Client: An aspartate in a loop of UbiX, the flavin prenyltransferase of Escherichia coli O157:H7, faces the strands of this 85-residue minibinder.

Target: MKRLIVGISGASGAIYGVRLLQVLRDVTDIETHLVMSQAARQTLSLETDFSLREVQALADVTHDARDIAASISSGSFQTLGMVILPCSIKTLSGIVHSYTDGLLTRAADVVLKERRPLVLCVRETPLHLGHLRLMTQAAEIGAVIMPPVPAFYHRPQSLDDVINQTVNRVLDQFAITLPEDLFARWQGA

Starting binder: GEITVYSDEPLDPAAERAVRRGAERVVAEARRRFGSDDVDLRVDVFFERNPVDPNEYKLYMRIYAYLGGEVVTRALITVTVRANN

Predicted structure:
Amino acid sequence: MKRLIVGISGASGAIYGVRLLQVLRDVTDIETHLVMSQAARQTLSLETDFSLREVQALADVTHDARDIAASISSGSFQTLGMVILPCSIKTLSGIVHSYTDGLLTRAADVVLKERRPLVLCVRETPLHLGHLRLMTQAAEIGAVIMPPVPAFYHRPQSLDDVINQTVNRVLDQFAITLPEDLFARWQGA
Amino acid sequence: GEITVYSDEPLDPAAERAVRRGAERVVAEARRRFGSDDVDLRVDVFFERNPVDPNEYKLYMRIYAYLGGEVVTRALITVTVRANN
């Protein structure tokens, strides 16, 4: 059983994190570990019809963001790494400075020190120089900076197509392949 | 099977009974459908109260079936239950 840490922070785009959890339900060899910041709870309510409890149930393991003793706060707990989707500037800043005042930034800090992949889907626009410097620093310490910006050369026909494209790019960072039959079956049920 | 109910705050006894009974009914049905006593079930329950009907709860249950220590099934089931006075 491979483990993936999924972080959701307070930047716009909570739907991306929810969609990632949904598609990973069908990947049977991936155990998802969810951490949501306090701000993410508000963004989820403002942007989507998903309830907090519904999203918590989508993960295989749901962590309290204040639980610094959680398994994912320890380097000895093996994981594939972590994705934060979306990643706020506040979360980015905490990671860059190892300011681990909660489980979300602590788990990211652990992933970096263990040299596991850390994907930060930073969402902020427009960007000022300070934001750009934080992204540069994060890249220098080994994180992948992947803002959830869409590409249109595949001619998306819906908002769902745009959302799924970003989720697919995240899966590629961890070499995760979707079991198409299982995904289609659960979506149709 | 093992049933864990996740709650940020204590429930009154009627609500707790309704949530737990709802989860137990789902577990019993899941066990019947697997048809084997060799399958271990783990059930995690999240729930929310209907904001306009204080006796109604929506349960989100993630169910794991294990055979020989390996996960053979993962399911997410949603049900509605009522707390009766």

What surrounds that aspartate?

Consultant: It is target D60, which meets binder R42, R62, Y64 and R74. Nearby, binder D8, F46 and Y60 contact the target helix carrying R53 to A57. All structures and outcomes here are computed, with each replacement judged by a predicted interface and nothing measured.

Client: What does D8E/R74K do in the first round?

Consultant: It is predicted to improve binding and becomes the parent sequence. The longer E8, in a binder loop, keeps the salt bridge to target R53 and adds one to R41. On strand 4, K74 still pairs with target D60, while its backbone hydrogen bonds shift from target L24, R25 and V27 to V27 and I30. Either replacement could be responsible.

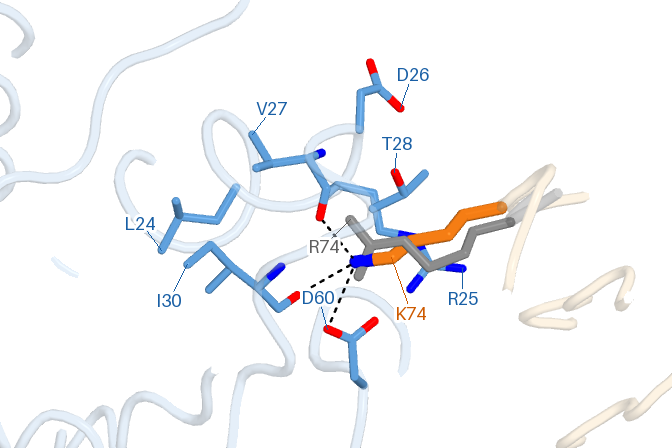
R74K, with the old side chain gray, the new one orange, and target residues including V27, I30 and D60 blue. Dashes in these pictures mark polar contacts in a single prediction; only those that persist from model to model count as bonds in the text.

Client: And R62L/V71R?

Consultant: That pair is predicted to weaken binding greatly, leaving no reliable placement. Binder R62, on strand 3, hydrogen-bonds to the target backbone at Q56, A59 and D60, which a leucine side chain cannot do. V71, resting against target T28, changes too, so the cause is ambiguous.

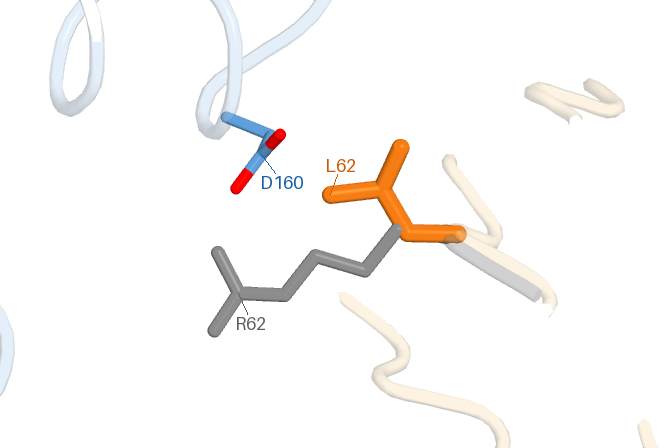
R62L near target D160, with the old binder laid onto the new pose.

Client: What about L67E?

Consultant: It is predicted to be tolerated, without gain, so the parent sequence stays. Neither side chain at this strand 3 position makes lasting contact with the target.

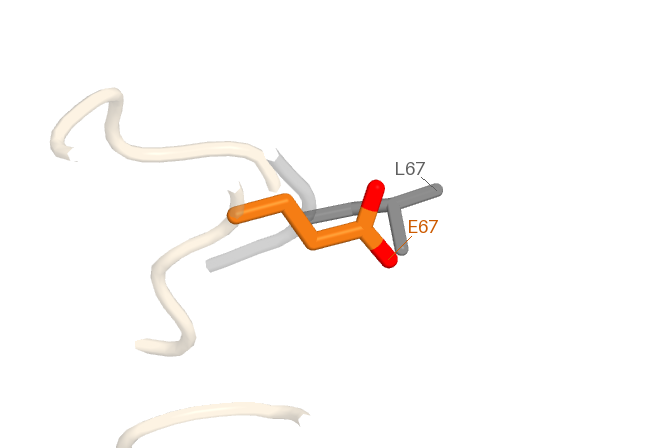
L67E, with no target residue close enough to draw.

Client: How does V71K/L76D fare?

Consultant: It is far inferior by the score. Binder L76, on strand 4, lies against target A57 and L58, and the variant has no dependable pose. Burying a carboxylate there is plausibly costly, though V71K may contribute.

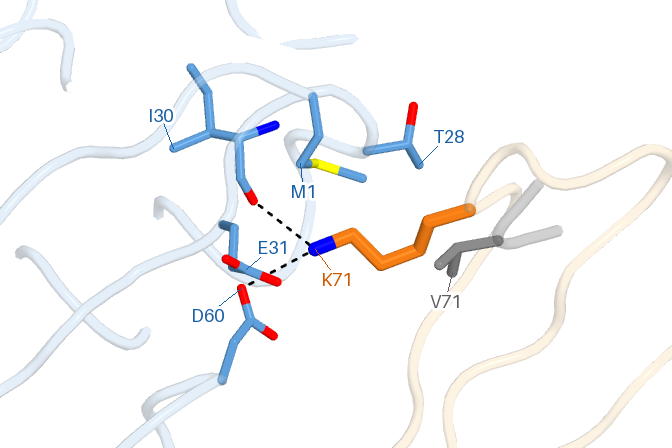
V71K beside target M1, T28, I30, E31 and D60.

Client: What happens with E48D?

Consultant: This is expected to be a stronger binder and is carried forward. On strand 2, D48 keeps the hydrogen bond to target S51 and now packs against R53. The shorter acid may sit more snugly beside that positive side chain.

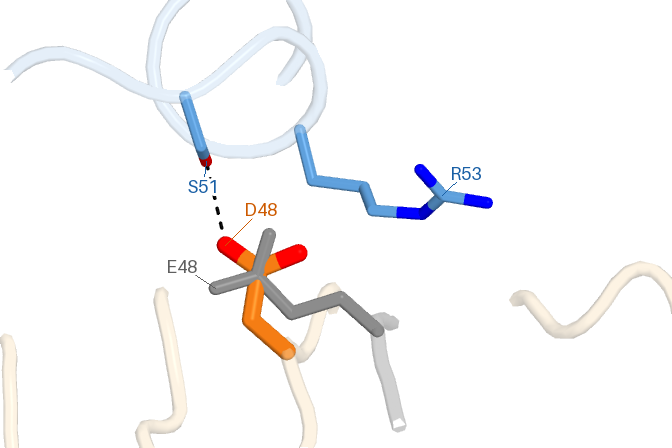
E48D with target S51 and R53.

Client: And E8D/D48E?

Consultant: Restoring both starting residues is predicted to impair binding. The salt bridge to target R53 and the hydrogen bond to S51 survive, but binder position 48 stops packing against R53. With charge unchanged, side-chain length appears to matter.

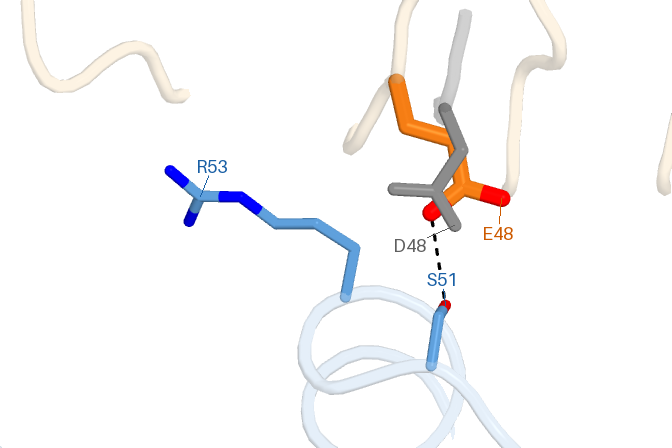
D48E with target S51 and R53.

Client: What comes of Y60S/K74Y?

Consultant: The pair is predicted to be severely damaging, and no convincing complex emerges. Serine lacks the ring that binder Y60 lays against target R53 and E54, while tyrosine lacks the charge that K74 offers target D60. Either loss might suffice.

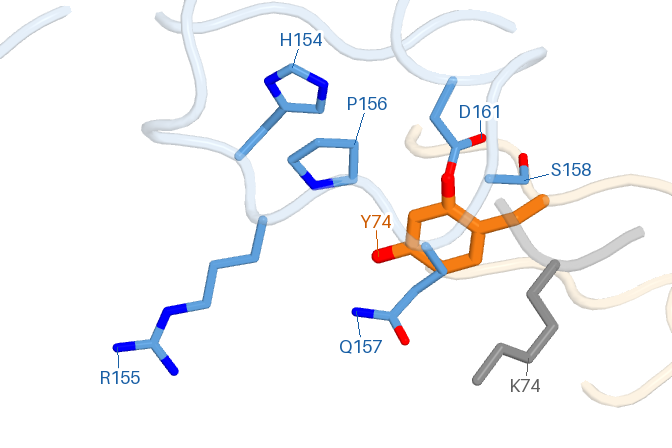
K74Y near target H154 to S158 and D161, with the old binder laid onto the new pose.

Client: What about Y60Q alone?

Consultant: It is expected to be a much weaker binder, again with uncertain placement. Glutamine can hydrogen-bond but has no ring, which suggests that target R53 and E54 favor a broad, flat face to pack against.

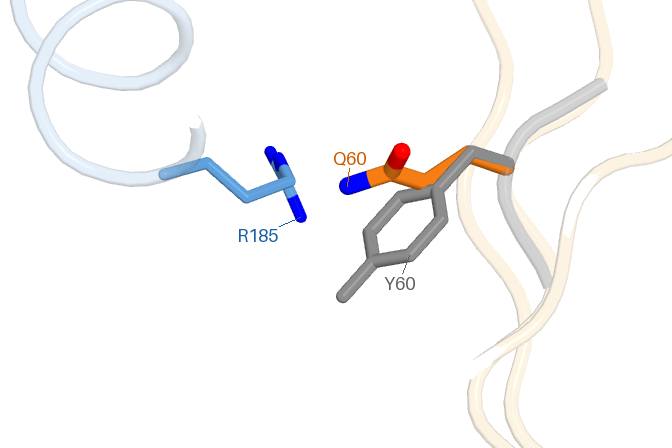
Y60Q near target R185, with the old binder superimposed on the new pose.

Client: How does Y64R compare?

Consultant: It is about level by the score and is not kept. Binder Y64, on strand 3, packs against and hydrogen-bonds to target D60, whereas R64 only grazes it. Those tyrosine contacts seem dispensable.

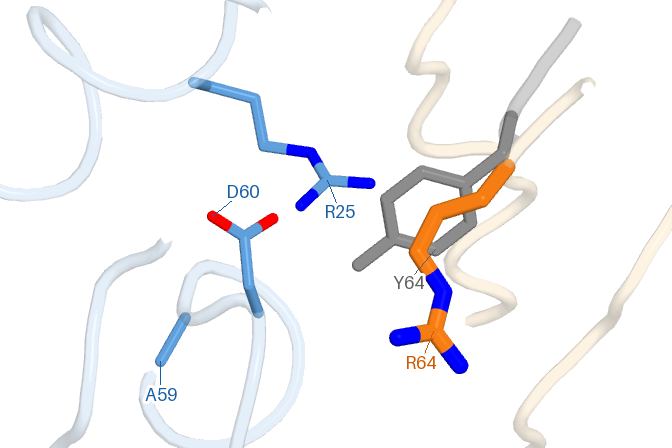
Y64R with target R25, A59 and D60.

Client: And V71R by itself?

Consultant: Predicted binding hardly changes, so valine stays. Arginine preserves the contact with target T28 and also reaches M1. This points to R62L as the likely problem in the second round, although the parent sequence differs.

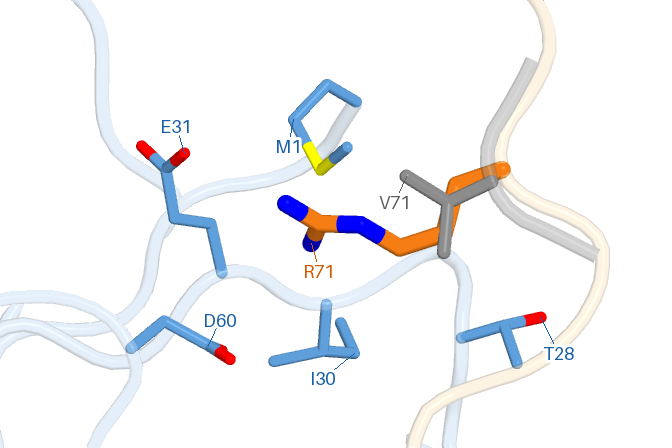
V71R among target M1, T28, I30, E31 and D60.

Client: What does V72Y/T73N do?

Consultant: It is predicted to weaken binding. Both strand 4 positions merely brush target T28, before and after, so their contacts do not explain the decline.

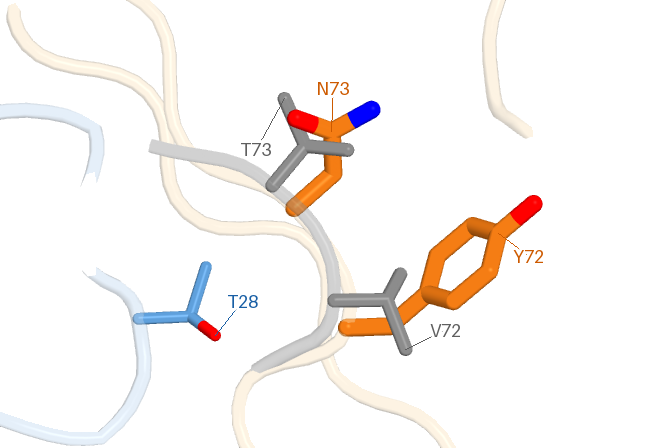
V72Y/T73N beside target T28.

Client: What about Y60H/Y64R?

Consultant: The combination is predicted to be tolerated, leaving the parent sequence in place. Binder H60 packs against target R53 and E54 as tyrosine does, and R64 forms a salt bridge with target E31. Histidine's contrast with glutamine and serine supports a need for a ring.

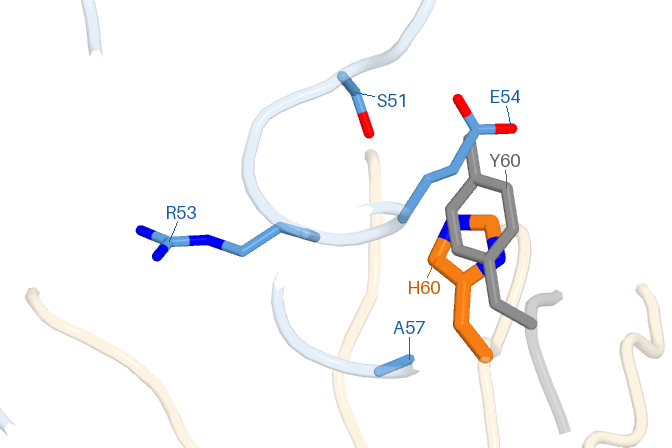
Y60H with target S51, R53, E54 and A57.

Client: And Y64L/V72R?

Consultant: It is neither superior nor inferior by the score, and is set aside. Leucine gives up the hydrogen bond to target D60, and R72 scarcely reaches target T28. Binder position 64 again looks permissive.

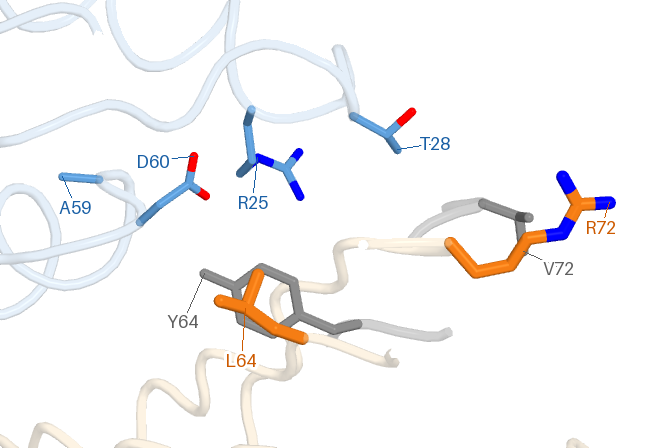
Y64L/V72R with target R25, T28, A59 and D60.

Client: How does R62D fare?

Consultant: It is predicted to impair binding sharply, with no trustworthy pose. In the parent sequence, R62 lies against target R25, despite their like charges, and donates hydrogen bonds to the backbone of Q56 and A59. Aspartate cannot donate these and may be repelled by target D60.

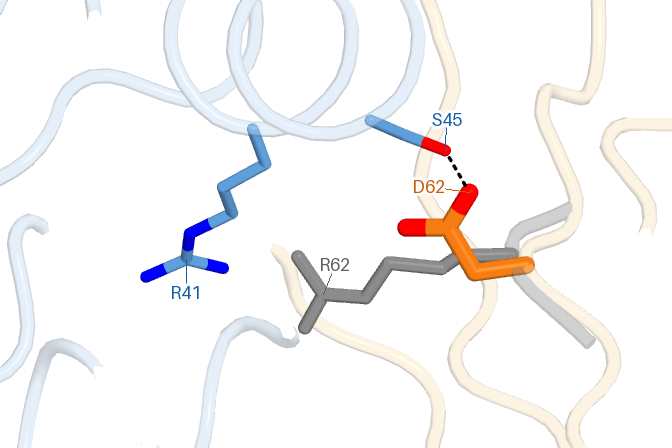
R62D near target R41 and S45, with the old binder laid onto the new pose.

Client: What about R62I/K74D?

Consultant: This variant is far inferior by the score and cannot be placed reliably. Isoleucine cannot make arginine's hydrogen bonds, and D74 puts an acid where lysine pairs with target D60. Both probably hurt, but this round cannot separate them.

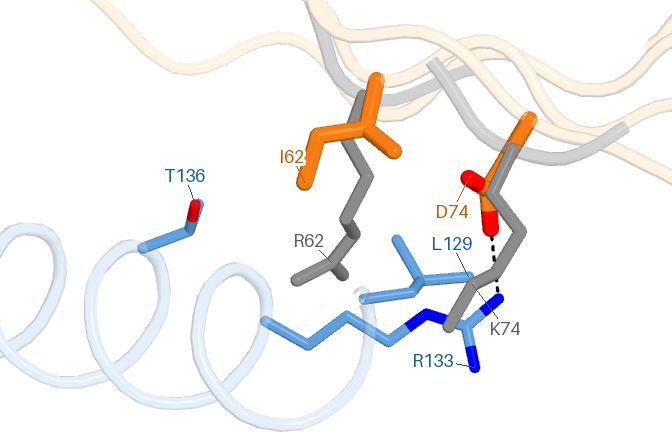
R62I/K74D near target L129, R133 and T136, with the old binder superimposed on the new pose.

Client: And K74W?

Consultant: It is predicted to be highly damaging, and the binder's position becomes uncertain. K74 hydrogen-bonds to the backbone of target L24, V27 and I30 while pairing with D60. That niche seems to suit a slender positive side chain, consistent with the variants carrying tyrosine or aspartate.

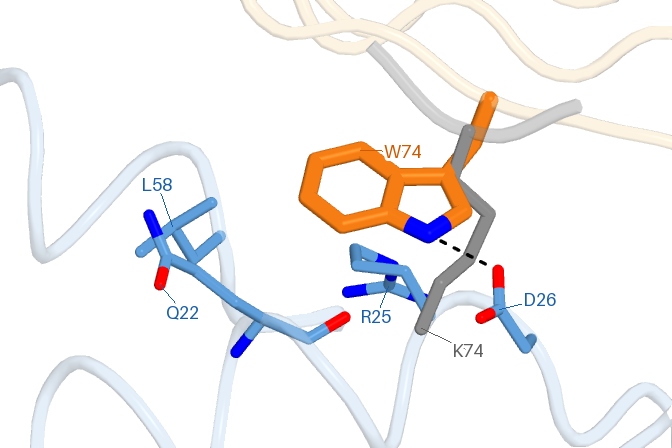
K74W near target Q22, R25, D26 and L58, with the old binder laid onto the new pose.

Client: What does D44N do?

Consultant: It is predicted to strengthen binding and joins the parent sequence. On strand 2, D44 has no steady contact, and N44 only skims target D60. Removing a negative charge near that aspartate may ease repulsion. Binder R62 also rearranges, trading backbone hydrogen bonds at target Q56 and A59 for one at R25 and a salt bridge with D26.

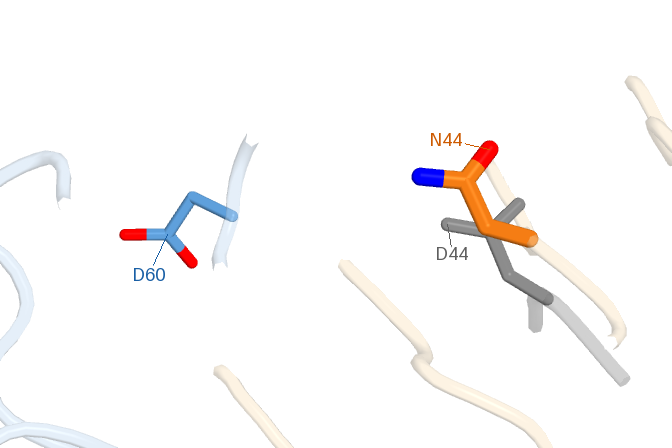
D44N beside target D60.

Client: Which design is best overall?

Consultant: D8E/D44N/E48D/R74K, which has a confidently modelled interface and is expected to be a much stronger binder than the start.

Its sequence: GEITVYSEEPLDPAAERAVRRGAERVVAEARRRFGSDDVDLRVNVFFDRNPVDPNEYKLYMRIYAYLGGEVVTKALITVTVRANN

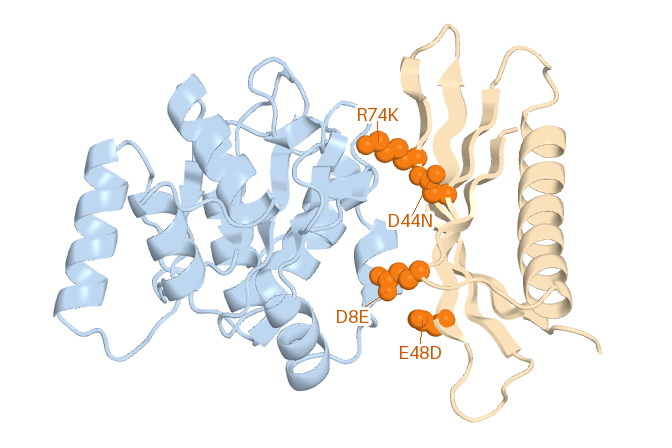
The final complex, with the target pale blue, the binder pale orange and the D8E/D44N/E48D/R74K side chains as orange spheres.

Client: So what does this target want from a binder?

Consultant: The predictions favor two anchoring regions. In one, positive hydrogen-bond donors, binder R62 and K74, engage target D60 and nearby backbone, with neutral asparagine preferred to aspartate at binder position 44. In the other, target R53 is surrounded by binder F46, a ring at position 60, and the acids E8 and D48. Hydrophobic L76 is probably worth keeping, while binder positions 64, 67 and 71 allow some variety.

They disfavor acidic or aliphatic residues at binder position 62, aromatic or acidic ones at 74, and loss of the ring at 60. On the evidence of paired replacements only, they also argue against an acid at 76 and against V72Y/T73N.